# Shaping a nanobody against a RelE/ParE family toxin

An arginine projects from a helix of the target, a type II toxin-antitoxin system RelE/ParE family toxin from Rhodobacterales, placing a positive charge beside a patch of leucines. The binder is a 124-residue nanobody. Every structure and outcome here comes from computation, and no affinity has been measured.

Target sequence, possibly a single domain: MKLHLKPRARADLLAIRAWGEDTWGPQRSREFLEGLIEAIERLLEFPHLGRARPAFFPGLRSIRYRGYVIFYIPEADRIEVIAVLHERRNQAALDFASRVEES

Starting nanobody: QVQLQESGGGLVQAGGSLRLSCTVSGRTSSVYGMGWFRQAAGKGREFVAAMRLSDDKTYHTDSVKGRFTISKDSAKNTMYLQMNSLKPEDTAVYYCAHDLLGVDLYSADGYDNWGQGTQVTVSS

Predicted structure:
């Protein structure tokens, strides 16, 4: 089982890192990002840990980590991370289908 | 910005050993993962080994398990690839790369910067 970040999910994580560095400084931002990544990696052991989110996209699931929602799709051989959004963001406005179609 | 420099390549007989080094400079506090890839003539880059720097977890492609060992020396900002029991099929240019996230370390697409490469040639 492997972990794959869709291009915009990778961009989400990099933006969270940059925001954290600007807001809290490098050390706390690193600690936060490491915890967020560890939460994502738990999905390799427990692919169906998250809540089903079919209203957003068929097969989409989500987990939360400290104010963020991680959207993913478990596949046979990998976990596809689709988005990482702050929980206060309007998630229904996101184009999940477009993100899923990215390589 | 992070700068990467590989060294330690060369010509070696089959069954021999080499140790590659990847020295990291610049904003080293932003490096979360480091990896080694290789590219044989006429082929694409393939994953060899990687290390996540937060917990020192290591990853190896199946063809090098038990023969190659990845390690680091944090005081020197250097990552190493110890290559033992070398075979002619290990002949390639070896690249080190760094990743800002420490996630998806198997894929070349997940890495942000690359070194210039060091040639490893294994003669039969």

Numbering runs sequentially along each chain, without an antibody scheme. Each mutant is compared with the baseline, the best design so far, which is initially the starting nanobody.

## Ser54Tyr

What happens when a small CDR2 residue becomes aromatic? Ser54Tyr ranks better and becomes the baseline. Like the serine, the tyrosine lies against the target's Glu34, perhaps covering it more fully. Over in CDR3, Asp104 gains contact with the target's His4 and a hydrogen bond to the backbone of Leu5, so the benefit may be partly indirect.

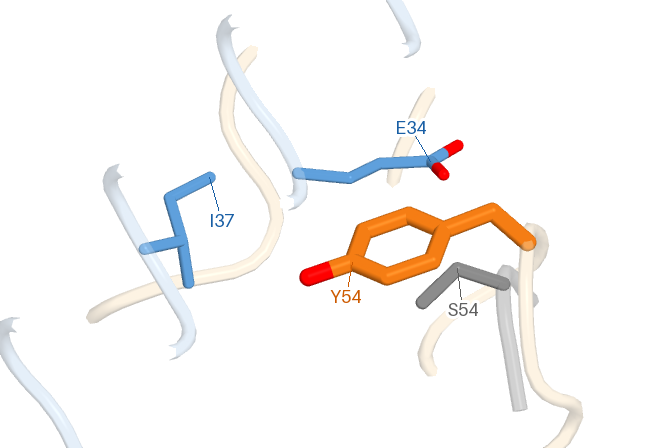
Ser54Tyr is shown near Glu34 and Ile37, with the old side chain gray, the new one orange and target residues blue. In every panel, a dashed line is a polar contact in that particular model; only those that persist from model to model count as bonds in the text.

## Leu101Tyr

How does tyrosine fare in place of this CDR3 leucine? Leu101Tyr ranks far worse. The leucine nestles against the target's Arg10, Leu13 and Leu14, whereas the mutant yields no reliable binding arrangement. A rigid ring with a polar tip may fit poorly on this largely hydrophobic helical surface.

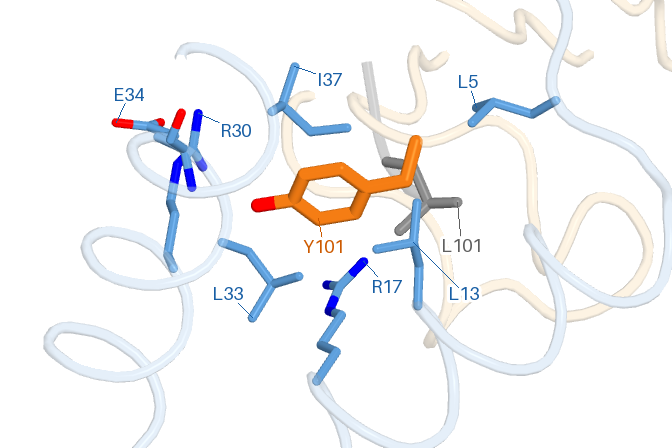
Leu101Tyr appears with target residues including Leu13, Leu33 and Ile37.

## Leu101Phe

And a ring without the hydroxyl? Leu101Phe also ranks far worse, and the nanobody again cannot be placed with confidence. Phenylalanine is nonpolar, so bulk or shape is a likelier problem than tyrosine's polarity.

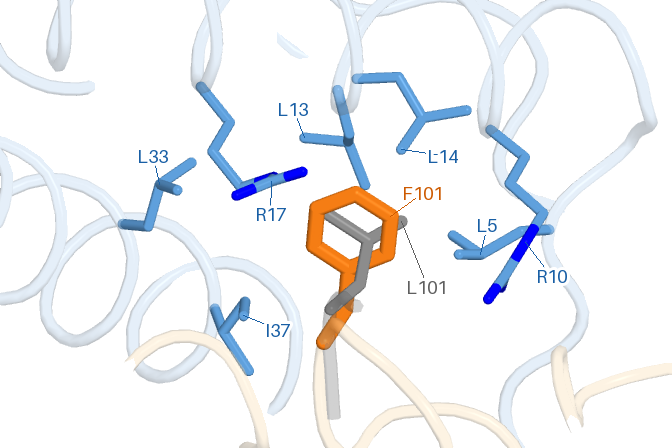
Leu101Phe is drawn among target residues including Arg10, Leu13 and Leu14.

## Asp99Gly

What follows from removing this CDR3 side chain? Asp99Gly ranks far worse. The aspartate forms a salt bridge with the target's Arg10, and with glycine no dependable complex emerges. The mutation both removes a charge and loosens the backbone, effects this mutant cannot separate.

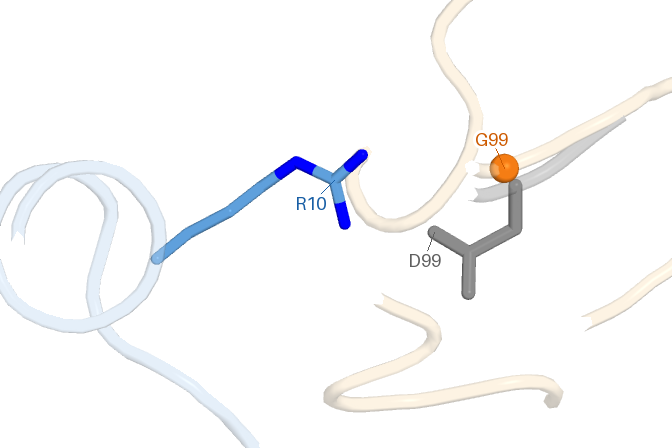
Asp99Gly is overlaid on the earlier design's pose beside the target's Arg10.

## Asp99Tyr

What if tyrosine takes that position instead? Asp99Tyr ranks about the same, and the baseline keeps its aspartate. Tyr99 makes no lasting target contact, so the Arg10 salt bridge appears dispensable here, and glycine's trouble may lie in loop flexibility.

Other contacts rearrange. The binder's Tyr32 and Tyr54 gain hydrogen bonds to the target's Glu34, and Tyr54 reaches Arg30. Meanwhile, Tyr32 leaves the target's Arg17 and Leu33, and the binder's Arg52 loses its salt bridge to Glu41. These gains and losses may cancel.

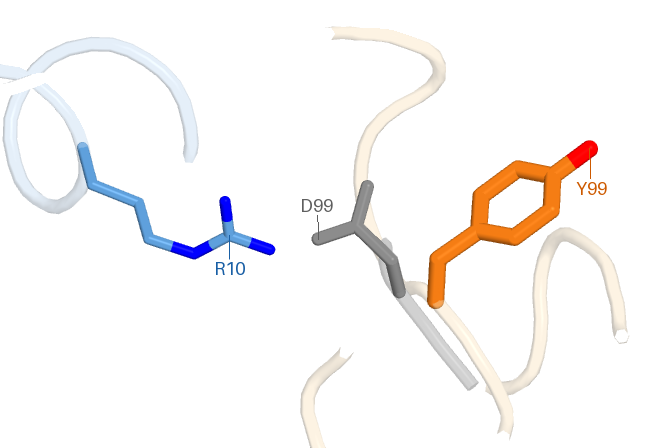
Asp99Tyr is shown with the target's Arg10.

## Leu100Tyr

How does the neighboring CDR3 position respond to a ring? Leu100Tyr is predicted to bind more weakly. The binder's backbone still hydrogen-bonds to the target's Arg17, but the side chain trades contact with Leu14 for contact with Arg17. Leucine against leucine is plausibly the better hydrophobic match.

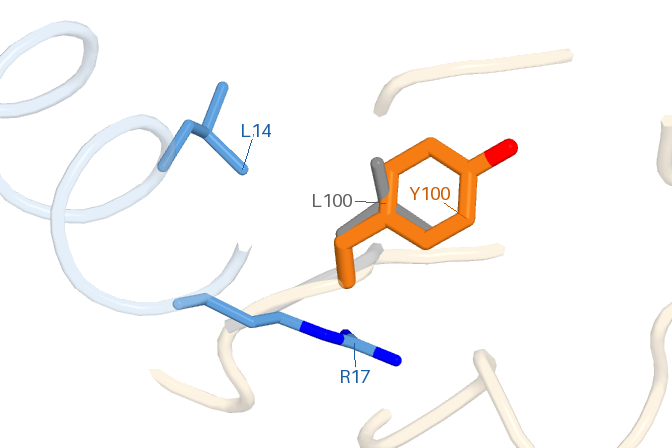
Leu100Tyr appears beside the target's Leu14 and Arg17.

## Leu101Val

What does a smaller aliphatic residue do at position 101? Leu101Val is expected to reduce affinity. Valine still touches the target's Arg10, Leu13 and Leu14, but, being a carbon shorter, it probably fills the space less completely.

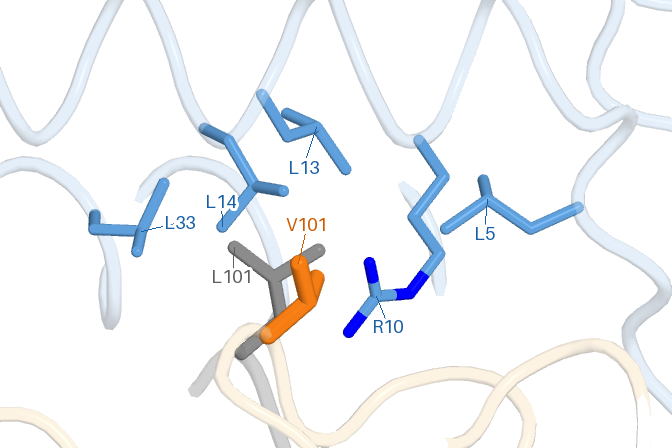
Leu101Val is drawn with target residues including Arg10, Leu13 and Leu14.

## Asp104Thr

What comes of exchanging this CDR3 acid for a neutral residue? Asp104Thr is predicted to boost binding and joins Tyr54 in the baseline. The aspartate touches the target's His4 and Leu5 and hydrogen-bonds to the Leu5 backbone. Threonine instead rests on Leu3, a hydrophobic neighbor that may suit its methyl group.

The binder's Val103 loses contact with Leu5, while its Tyr106 gains a hydrogen bond to the Leu3 backbone. The loop seems to settle differently along this target strand.

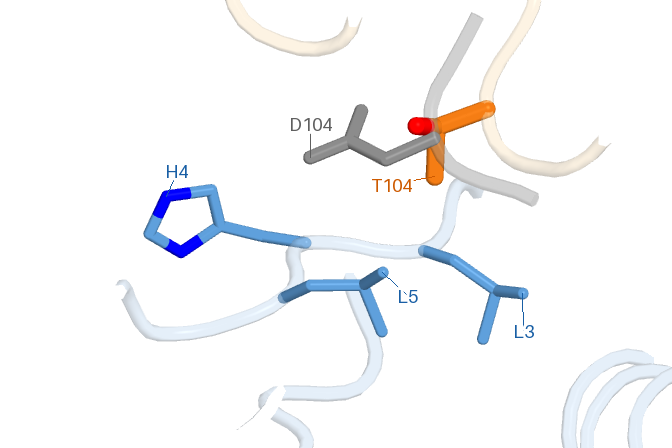
Asp104Thr is shown alongside the target's Leu3, His4 and Leu5.

## Val103Met

How does a longer hydrophobic side chain perform next door? Val103Met ranks worse. Valine touches the target's Ile37, and methionine extends this to Leu5 and Ile40. The added contacts do not explain the decline, though ordering a flexible side chain could cost more than it gains.

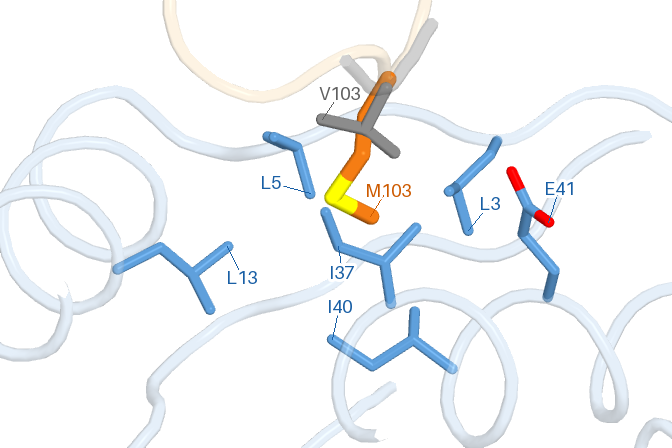
Val103Met appears among target residues including Leu5, Ile37 and Ile40.

## Tyr106Thr

What happens when this CDR3 tyrosine gives way to a smaller hydroxyl-bearing residue? Tyr106Thr is expected to reduce affinity sharply. Tyrosine lies against the target's Lys2 and hydrogen-bonds to the Leu3 backbone. Threonine, presumably too short, keeps no persistent contact. The binder's Val103 regains Leu5, but that apparently cannot compensate.

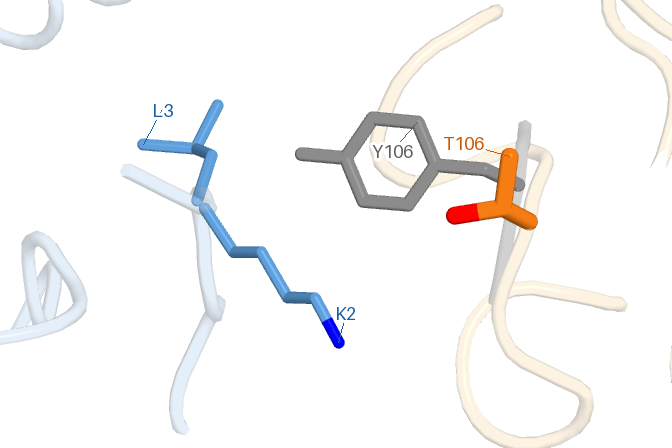
Tyr106Thr is drawn near the target's Lys2 and Leu3.

## Leu101Val, revisited

How does this mutation behave on the current baseline? Leu101Val now ranks far worse. Valine again retains the target's Arg10, Leu13 and Leu14 as partners, and the binder's Val103 picks up Leu5. Looser packing remains a plausible cause, but the contacts leave the larger penalty unexplained.

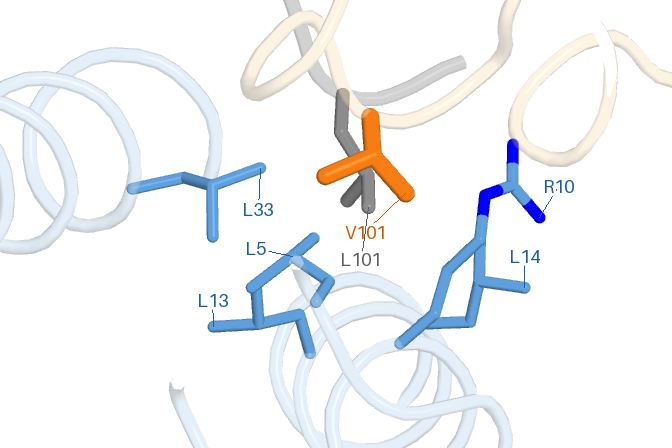
Leu101Val is shown on this baseline with target residues including Leu5, Leu13 and Leu14.

## Arg52Phe

What is the effect of making this CDR2 arginine aromatic? Arg52Phe ranks far worse. Arginine pairs with the target's Glu41, which phenylalanine cannot do, and the mutant has no convincing bound position. Since Asp99Tyr loses the same salt bridge without an overall penalty, the ring's shape or hydrophobicity may also be responsible.

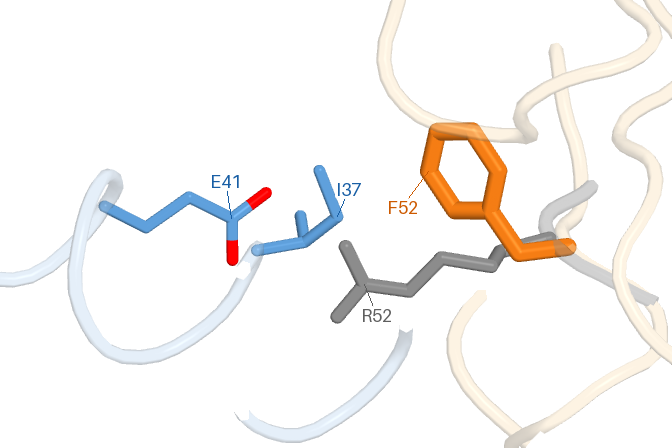
Arg52Phe is superimposed on the earlier design's pose near the target's Ile37 and Glu41.

## Tyr106Trp

How about a larger ring at position 106? Tyr106Trp is predicted to diminish binding. Tryptophan keeps the contact with the target's Lys2 but loses the hydrogen bond to the Leu3 backbone, while the binder's Leu100 gains contact with Arg17. The drop is milder than with threonine, suggesting that both tyrosine's ring and its well-placed hydroxyl contribute.

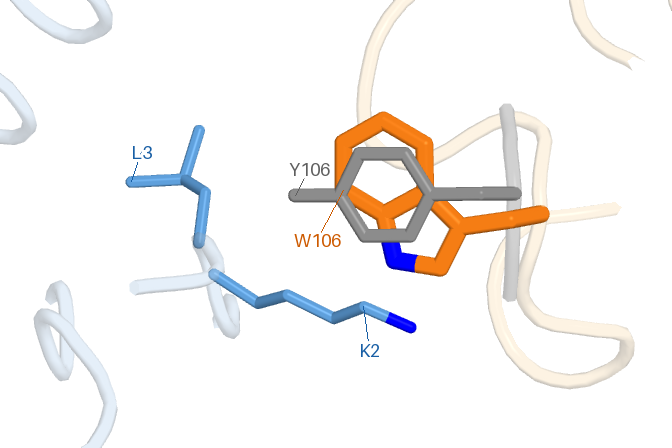
Tyr106Trp appears beside the target's Lys2 and Leu3.

## Leu101Trp

And tryptophan at position 101? Leu101Trp ranks far worse. In place of leucine's fit against the target's Arg10, Leu13 and Leu14, there is no trustworthy model of the complex. Together with tyrosine and phenylalanine, this suggests a space too confined for aromatic rings.

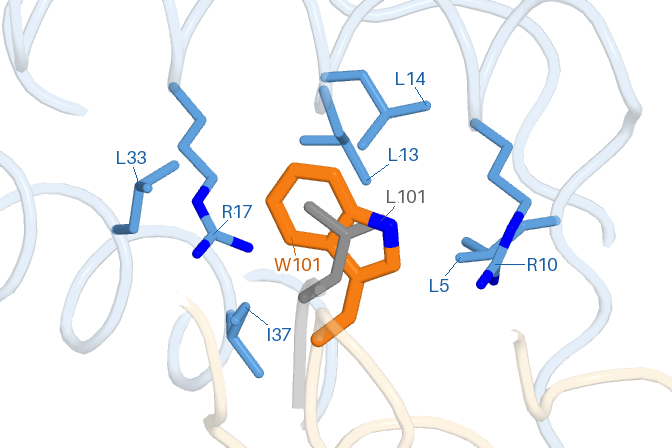
Leu101Trp is drawn among target residues including Leu13, Leu14 and Leu33.

## Leu100Ile

What changes when leucine becomes its isomer? With Leu100Ile, the nanobody is predicted to bind more weakly. Isoleucine keeps the contact with the target's Leu14 and the backbone hydrogen bond to Arg17. It also leans on Arg17, and the binder's Val103 regains Leu5. No lost contact accounts for the result, although branching nearer the backbone may strain the loop or alter the fit.

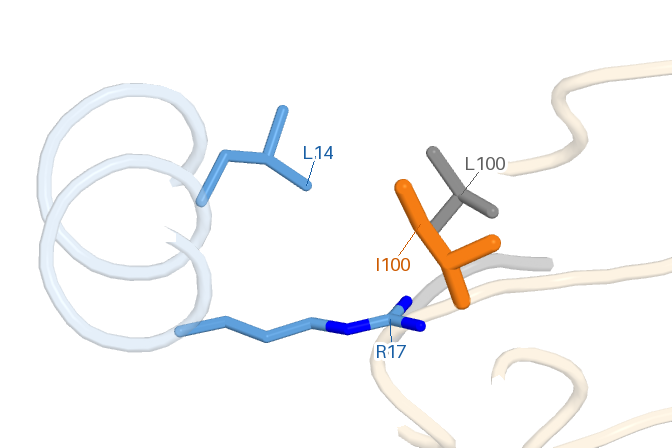
Leu100Ile is shown with the target's Leu14 and Arg17.

## Val31Pro

What does proline do in CDR1? Val31Pro is expected to enhance affinity and is carried forward. Valine has no consistent target contact, and proline only grazes the target's Arg17, too little to explain the gain. Its ring may instead steady the loop between the binder's Ser30 and Tyr32, which both engage Arg17.

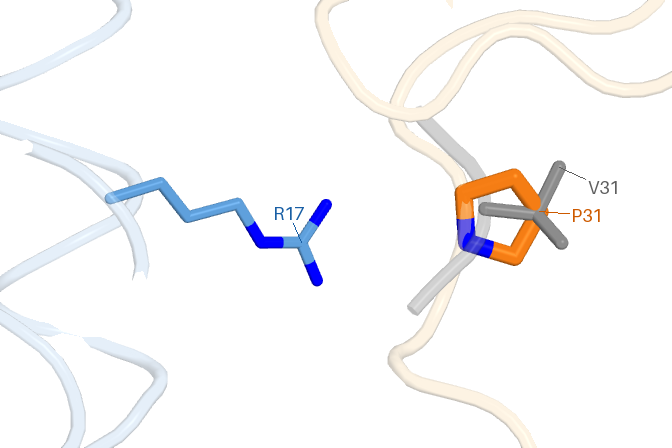
Val31Pro appears near the target's Arg17.

## The resulting design

The best design carries Val31Pro + Ser54Tyr + Asp104Thr. It ranks far better than the starting nanobody, and its interface is predicted with moderate confidence.

Final sequence: QVQLQESGGGLVQAGGSLRLSCTVSGRTSSPYGMGWFRQAAGKGREFVAAMRLYDDKTYHTDSVKGRFTISKDSAKNTMYLQMNSLKPEDTAVYYCAHDLLGVTLYSADGYDNWGQGTQVTVSS

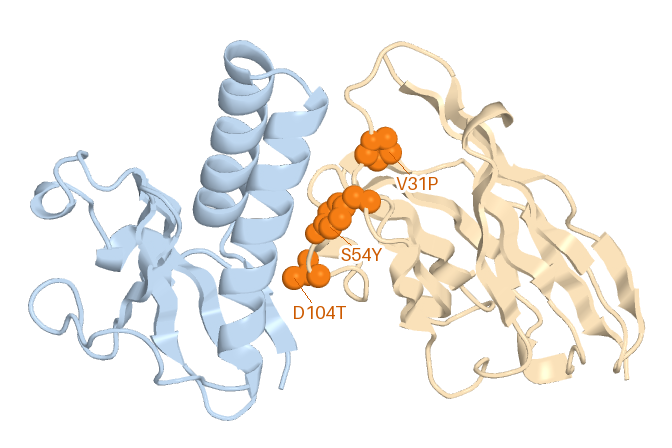
The whole final complex shows the target in pale blue and the binder in pale orange, with the side chains changed by Val31Pro + Ser54Tyr + Asp104Thr as orange spheres.

## What this target wants from a binder

The predictions favor closely fitting aliphatic side chains in CDR3: Leu101 against the target's Arg10, Leu13 and Leu14, Leu100 against Leu14, and compact Val103 against Leu5 and Ile37. Along the target's strand, they favor neutral Thr104 beside Leu3, and Tyr106 lying on Lys2 while hydrogen-bonding to the Leu3 backbone.

Around these, the preferred model pairs the binder's Arg52 with Glu41 and sets Tyr54 against Arg30 and Glu34. Proline is favored at binder position 31, with neighboring Tyr32 touching the target's Arg17, Arg30 and Leu33. The target's Arg10 is met by Asp99, Asp112 and the backbone of Gly110, although position 99 also tolerates tyrosine. Of the contacting positions, 30, 32, 110 and 112 remain untested.

The predictions argue against aromatics or valine at binder position 101, tyrosine or isoleucine at 100, glycine at 99, phenylalanine at 52, methionine at 103, and threonine or tryptophan at 106. On this surface, they appear to reward precise fit more than added bulk or extra contacts.